The target was a KIB1-4 beta-propeller domain-containing protein from the Brassicaceae, possibly represented here by a single domain. Its site consisted largely of loops, with exposed hydrophobic side chains set among acidic and basic ones.

Target sequence: MQRSTTLESAKAMHSTLIQRPKTGSPLLMLSSEKDGCRCNSVYNPEDGRVYEPKSDFSGYRFLGSSGKWFLVVDSRMKLYIIDVFSEKRIELPPLESFKGSLFKILRDGEENVKHMQMADNDPFRDEFPHAAEDLRGRLWVEDKNGNYVVVWQFEKNQFLGFCRTGDDHYREIPTQLEVQRELRGLYDMVLKGYNLYVFATREFIRHLDLSGQDEDGFKDVSEKHRLPMWMPRLTMKERC

Starting binder, a nanobody: EVQLVESGGGLVQAGGSLRLSCVASGITIKGRALAWYRQPPGNERDWVATIAKYITIYADSVKGRFTVSRDNAKNTLYLQMNSLEPEDTATYYCWDLRAEIWGQGTLVTVSS

Folding the sequences together gives this model.
């Protein structure tokens, strides 16, 4: 019988990549309720200890981490990179600064945003509201110099936004109509340094270099670095 | 600086054809989402067509009569208009979806 299925192998590799932020001790934000009060703690897996931050960060939803840094969103849909111990905070561009082509983002009151997308016969007719709980993200911070990459998505949506150190806006990474038909999709992603791996389908992984200097800010480099497809060929055919 | 310059408008009789051009500078049009709009005299601007990297879509009123294309070497977007009707009389604009920049427009007049 065949060894592990293609889906199982891809999920195992994918899970491993998600759990491995580079360099330094990755800190984990823990949320709990004690005596009816919500509390946040930080777990350091290198020493096995749980630490209490000096300040109350209960107003943030934590999206991801890189070393000591956390990507967070507040109740007004504003994004930050924070160090909960030093209390340093880097304010990221507002979501509505997103410069997409087939997708636009606008404020929707003080606490929400909406995106608009091209409809089949009239662009930007369809509107989709979002609140903080819809947001997902990835963070990488370079230990040596503090440079960073942030990637975000709204749950179940069809585009990604990203920015790097010093950007005043987000750029689009398309996953649907502006991508070759065979590579369309986004069921997960892994950020490792400037490298973004988009799991578009069970058979294809897009490898994007987010260090690009042009208006797009990224390059698709999959052809230069063919990703290993070590999964069983039978499982791939069965899935399709 | 992104600039879009339309040309090719003019007077044409009903049933005739005309090709509009939109020359871009400050951007590369290859694979870029661009659109044509038109503004009939005394009316609001209407969407005509959008071309993106892998799709092209048209307003119902122009399907089968209008075709959008691009020449990457000339960095130019085209609108081929066939079977023109007096209702197609308008100033035609190209629009860059990402930069949200309009051209200055080119007038098309279709006489009966």
């Amino acid at each position: 019988m065949q060894r592990s299925t293609t889906l199982e192998s891809a999920k195992a590799m994918h899970s491993t990549l998600i759990q491995r932020p580079k360099t330094g001790s990755p800190l984990l934000m823990l949320s709990s309720e004690k005596d009816g009060c919500r509390c946040n703690s930080v777990y350091n897996p290198e020493d096995g200890r749980v630490y209490e931050p000096k300040s109350d960060f209960s107003g943030y939803r934590f999206l991801g981490s890189s070393g000591k840094w956390f990507l967070v969103v507040d109740s007004r849909m504003k994004l930050y990179i924070i160090d909960v111990f030093s209390e340093k905070r880097i304010e990221l561009p507002p979501l509505e600064s997103f410069k997409g082509s087939l997708f636009k983002i606008l404020r929707d009151g003080e606490e929400n945003v909406k995106h608009m997308q091209m409809a089949d016969n009239d662009p930007f007719r369809d509107e989709f509201p979002h609140a903080a709980e819809d947001l997902r993200g990835r963070l990488w911070v370079e230990d040596k110099n503090g440079n960073y990459v942030v990637v975000w998505q709204f749950e179940k949506n069809q585009f990604l936004g990203f920015c790097r150190t010093g950007d005043d806006h987000y750029r689009e990474i398309p996953t649907q109509l502006e991508v070759q038909r065979e590579l369309r999709g986004l069921y997960d992603m892994v950020l490792k340094g400037y490298n973004l791996y988009v799991f578009a389908t069970r058979e294809f992984i897009r490898h994007l270099d987010l260090s690009g200097q042009d208006e797009d800010g990224f390059k698709d480099v999959s052809e230069k670095h063919r990703l290993p497809m070590w999964m069983p060929r039978l499982t791939m055919k069965e899935r399709c | 600086e992104v600039q879009l310059v339309e040309s090719g408008g003019g007077l044409v009789q009903a049933g005739g054809s005309l090709r509009l051009s939109c020359v871009a500078s400050g951007i590369t049009i290859k694979g870029r989402a661009l659109a044509w709009y038109r503004q009939p005299p005394g009316n609001e601007r209407d969407w005509v067509a959008t071309i993106a990297k892998y799709i092209t879509i048209y307003a119902d009123s122009v399907k089968g009569r209008f075709t959008v294309s691009r020449d990457n070497a000339k960095n130019t977007l085209y609108l081929q208009m066939n079977s023109l009707e007096p209702e197609d009389t308008a100033t035609y604009y190209c629009w860059d979806l990402r930069a949200e920049i309009w051209g200055q427009g080119t007038l098309v007049t279709v006489s009966s």

All structures and binding outcomes were computed, and none was tested by experiment. Residues are numbered sequentially along each chain, without an antibody scheme.

Initially, the binder's CDR3 laid Leu97 against target Ser101, Leu102 and Phe124, while CDR2 met Met118 and the stretch from Leu177 to Gln180. Binder Arg32 and Arg98 formed salt bridges with target Glu215 and Asp216, respectively. Each mutant was made from the best design so far, the working design, and compared with it.

## I55V+R98I

Here I55V+R98I sharply lowered predicted binding. In CDR2, Ile55 had rested on target Leu177, while Arg98 in CDR3 had lain against target Lys99 and Glu215 and paired with Asp216. The mutant could not be placed reliably, and the effects of the two substitutions could not be separated.

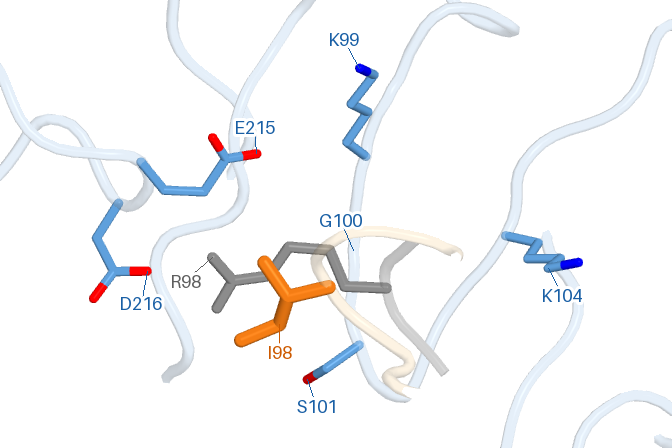
R98I near target Lys99, Glu215 and Asp216, with the old side chain gray, the new one orange and target residues blue. Only one of the repeated predictions is pictured each time, with dashes for its possible hydrogen bonds; a bond that most other predictions lack is treated as absent in the text.

## R98L

R98L was unfavorable for predicted binding. Leucine could not reproduce arginine's salt bridge with target Asp216, which may have contributed, although no dependable model of the complex emerged to show it.

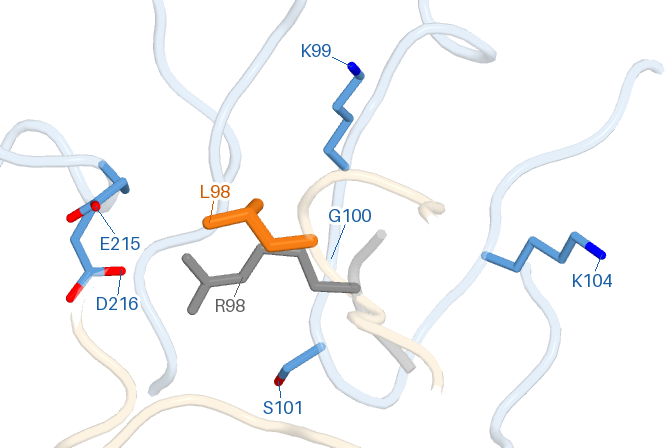
R98L beside target Lys99, Glu215 and Asp216.

## R32L+I57Y

R32L+I57Y amounted to a large downgrade in modelled binding. It removed the CDR1 charge that had paired with target Glu215 and put a bulky ring where Ile57, in CDR2, had touched target Met118. The mutant's position was uncertain, and either change could have been responsible.

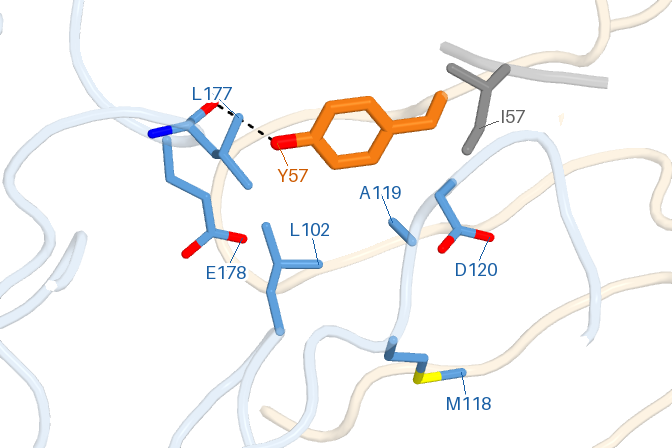
I57Y with target Leu102, Met118 and Asp120.

## R98Q

The binder bearing R98Q was predicted to engage the target less tightly than the working design. Gln98 still touched target Lys99, and it hydrogen-bonded to the Gly100 backbone and, through its own backbone, to Lys104. These bonds apparently did not make up for the lost contacts with target Glu215 and Asp216.

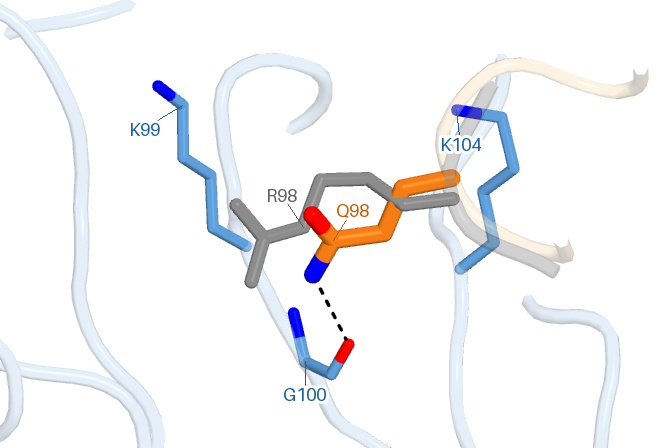
R98Q near target Lys99, Gly100 and Lys104, with the old binder laid onto the new pose.

## R32H+L97V

After R32H+L97V, the binder was expected to bind more loosely. His32 made a hydrogen bond to target Glu215 in place of the salt bridge, and the shorter Val97 kept Ser101 but lost Leu102 and Phe124. Binder Ala52 gained a contact with target Glu178, seemingly too little compensation.

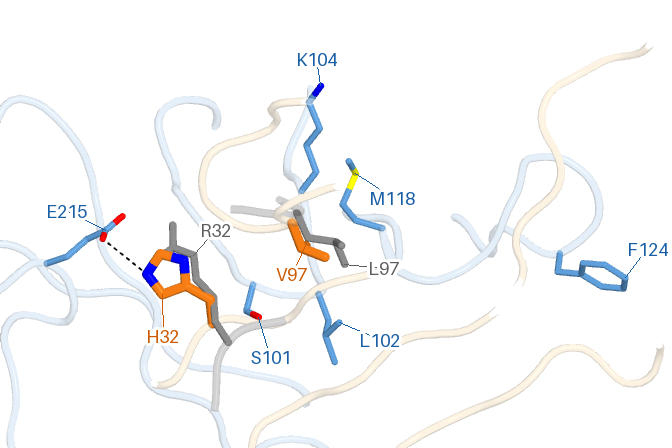
R32H+L97V among target Ser101, Leu102, Phe124 and Glu215.

## R32G+L97F

When R32G+L97F was introduced, the computed verdict was improved binding, and this mutant became the working design. Gly32 gave up the salt bridge to target Glu215 and only grazed Gly100 and Ser101. Phe97 left target Ser101 and Phe124, kept Leu102, and spread across Phe103, Lys104, Met116, Gln117 and Met118, whose nonpolar portions plausibly suited a broad ring.

The whole binder also shifted. Its Lys30, Tyr37 and Ala52 reached target Glu215, Pro123 and Leu102, respectively, while its Tyr54 left target Val179 and Gln180 and its Ile57 left Met118. Glycine may have made room for this movement, but neither substitution was tested alone.

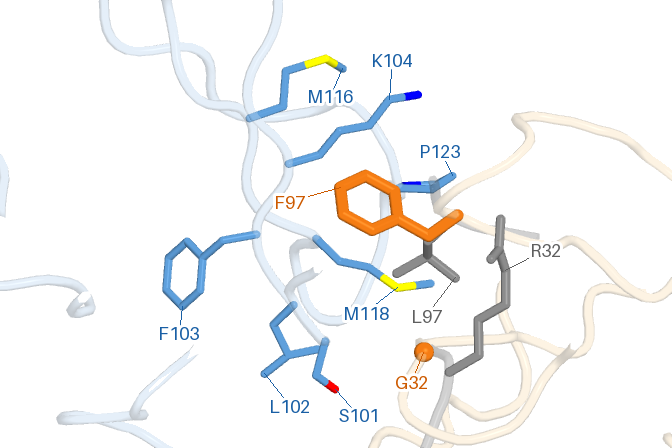
R32G+L97F with target Leu102, Phe103, Lys104, Met116 and Met118, the old binder laid onto the new pose.

## R98W

Here R98W lowered predicted binding. In the shifted complex, Arg98 no longer paired with target Asp216, but touched Lys99 and made backbone-mediated hydrogen bonds with Gly100 and Lys104. Tryptophan kept all of these, so the contacts did not explain the loss.

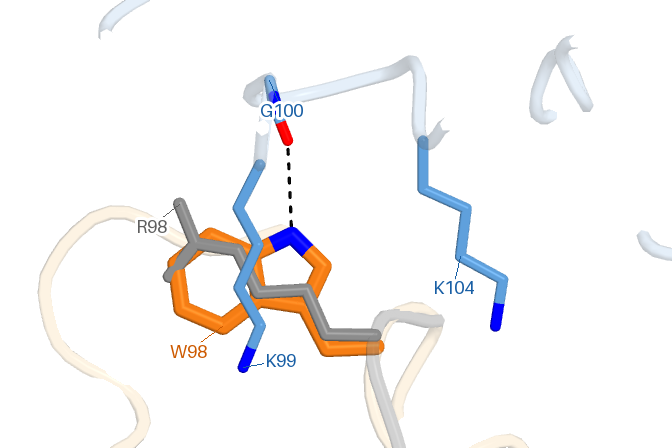
R98W beside target Lys99, Gly100 and Lys104.

## I55R+R98W

I55R+R98W was strongly unfavorable for modelled binding and yielded no trustworthy complex. Since R98W alone had cost less, I55R appeared to add harm. Ile55 had packed against target Leu177 and Glu178, and a long, charged side chain probably replaced that packing poorly, even beside a glutamate.

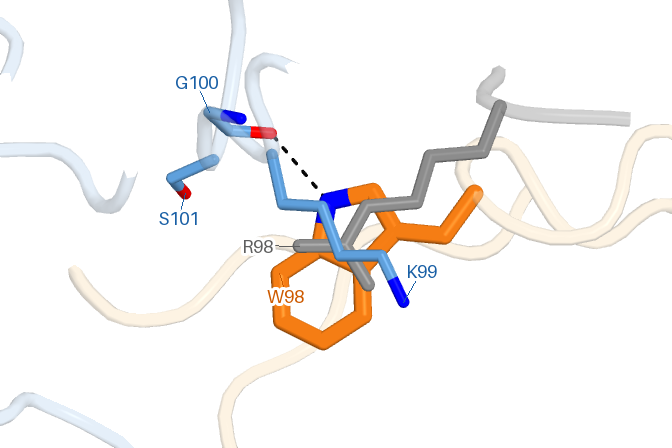
R98W, from I55R+R98W, near target Lys99, Gly100 and Ser101.

## I57M

I57M counted as an upgrade to predicted binding and was carried forward. At the rim of the interface, Ile57 had only brushed target Asp120, and Met57 just skimmed Leu102. A flexible, unbranched chain may have settled more easily there, but such faint contacts left the gain unexplained.

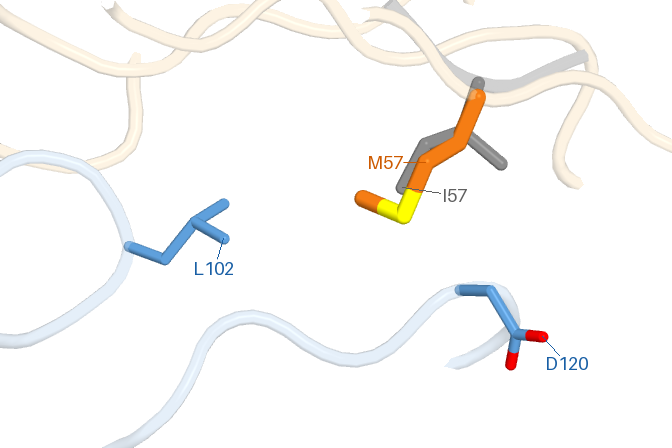
I57M with target Leu102 and Asp120.

## G31D+R98E

The binder bearing G31D+R98E was predicted to hold the target far less tightly than the working design. Gly31 in CDR1 had lightly touched target Gly100 and Ser101, and Arg98 had bonded to Gly100 and Lys104. No reliable placement was found. Crowding at position 31, or repulsion between the new carboxylates and target Glu215 and Asp216, were possible causes.

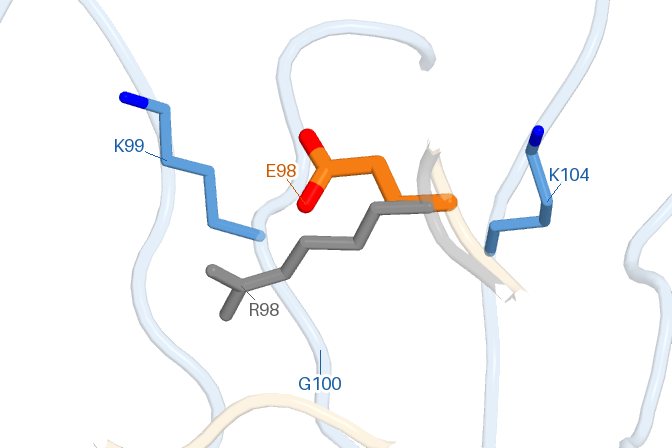
R98E near target Lys99, Gly100 and Lys104, with the mutant laid onto the earlier design's pose.

## A52L+I55K

After A52L+I55K, much looser binding was expected. Both positions lay in CDR2, Ala52 against target Leu102 and Ile55 against Leu177 and Glu178. Leucine may have overfilled a space suited to a methyl group, and lysine may have spoiled nonpolar packing, but the model was too uncertain to tell.

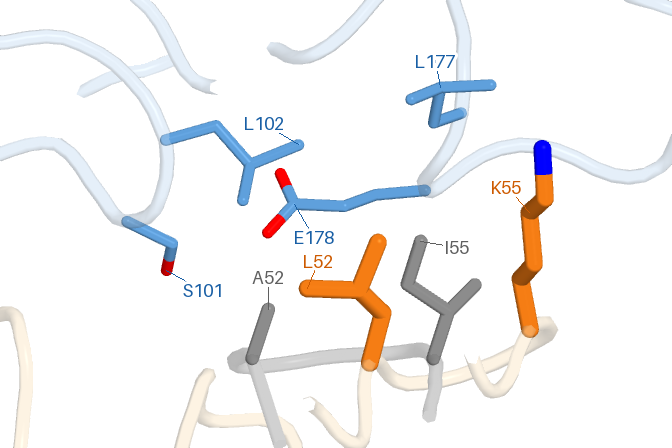
A52L+I55K with target Leu102, Leu177 and Glu178.

## K53R+Y54W

With K53R+Y54W, the predicted verdict for binding was improvement, and both CDR2 substitutions joined the working design. Arg53 kept lysine's backbone hydrogen bonds to target Ser101 and Glu178 and its salt bridge with Asp216. It added a salt bridge with Glu215 and a hydrogen bond to that residue's backbone.

Trp54 retained tyrosine's packing against target Pro174 and Glu178 and its hydrogen bonds to Glu178 and Asp216, while extending over Ser101, Glu172, Asp216 and Phe218. Framework Trp47 also gained a hydrogen bond to the target's Asp120 backbone. Arginine's forked charged group and tryptophan's larger ring each seemed to build on an existing interaction, though their separate shares were unknown.

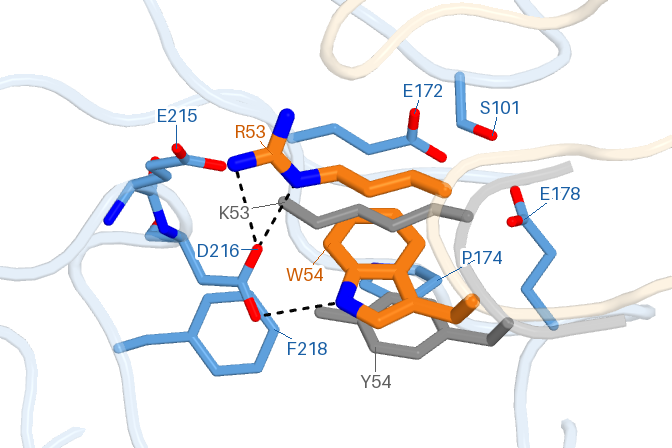
K53R+Y54W among target Pro174, Glu178, Glu215, Asp216 and Phe218.

## W54Y+R98W

Here W54Y+R98W greatly lowered computed binding. Tyr54 kept its hydrogen bonds but lost target Ser101, Glu172 and Phe218, and binder Arg53 lost its bond to the Glu215 backbone. Trp98 added packing on target Phe98, Lys99, Gly100 and Lys104 without rescuing the mutant. The result fitted a preference for the larger ring at position 54, but R98W had already been harmful alone.

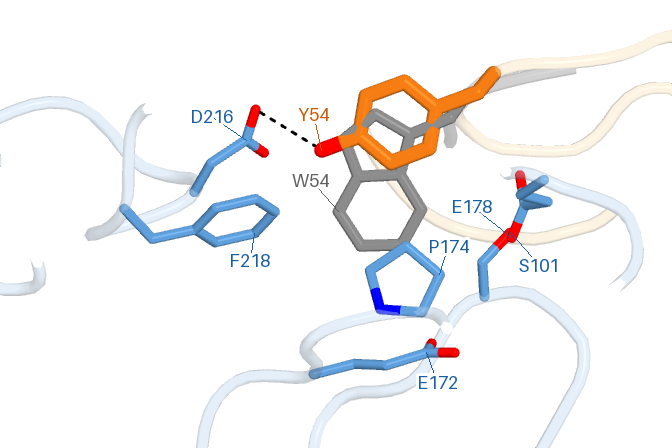
W54Y with target Ser101, Glu172, Pro174 and Phe218.

## R98H

R98H was roughly neutral for predicted binding and was not carried forward. His98 kept the hydrogen bond to the target's Gly100 backbone and traded the Lys104 bond for one to the Ser101 backbone. Because histidine is mostly uncharged, a full positive charge seemed dispensable here by this stage.

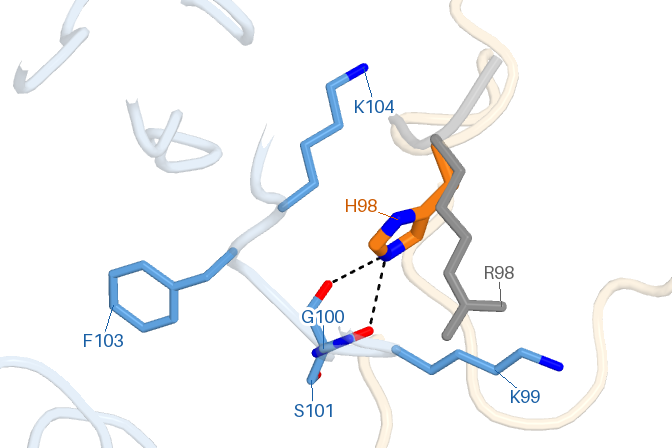
R98H beside target Gly100, Ser101 and Lys104.

## A52R+F97G

A52R+F97G represented a severe downgrade in predicted binding, with no convincing arrangement of the two chains. Glycine removed the CDR3 ring that had covered target Leu102 to Lys104, Met116 to Met118 and Arg125. Arginine put bulk and charge where Ala52 had met target Leu102. Either change might have disrupted the interface.

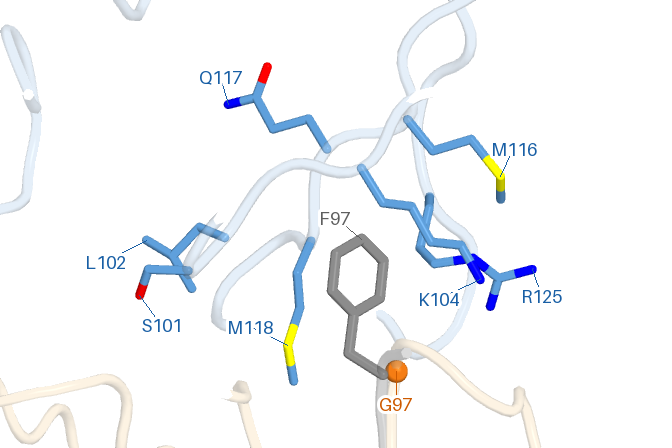
F97G near target Leu102, Lys104, Met116, Met118 and Arg125, with the mutant laid onto the earlier design's pose.

## The resulting design

The best design overall carried R32G+K53R+Y54W+I57M+L97F. It was predicted to bind far better than the starting nanobody, through a confidently modelled interface.

Final sequence: EVQLVESGGGLVQAGGSLRLSCVASGITIKGGALAWYRQPPGNERDWVATIARWITMYADSVKGRFTVSRDNAKNTLYLQMNSLEPEDTATYYCWDFRAEIWGQGTLVTVSS

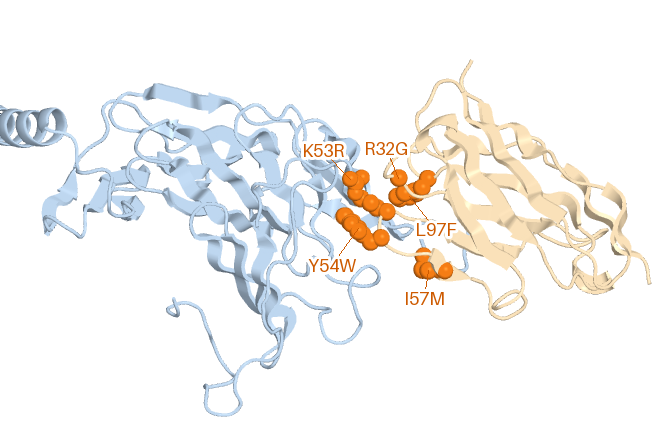
The whole final complex, with the target pale blue, the binder pale orange and side chains that differ from the start as orange spheres.

## What the predictions favored

The predictions favored two aromatic anchors on the binder: Phe97 against the target strands bearing Phe103 and Met116, and Trp54 against Pro174 and Phe218. Complementary charges accompanied them, with binder Arg53 pairing with target Glu215 and Asp216, Lys30 with Glu215, and Glu100 with Lys104 and Arg125. Binder Thr50 and Trp95 covered target Met118, while framework Tyr37, Trp47 and Trp102 met the target loop from Asp120 to Pro123.

Around these contacts, the favored binder had small residues at 31, 32 and 52, a hydrophobic isoleucine at 55 and a flexible methionine at 57. Position 98 did best with arginine or histidine, and worse with leucine, glutamine or tryptophan. On the evidence of paired substitutions only, the predictions also argued against bulk at 52, positive charge at 55, acidic residues at 31 and 98, and smaller side chains at either anchor.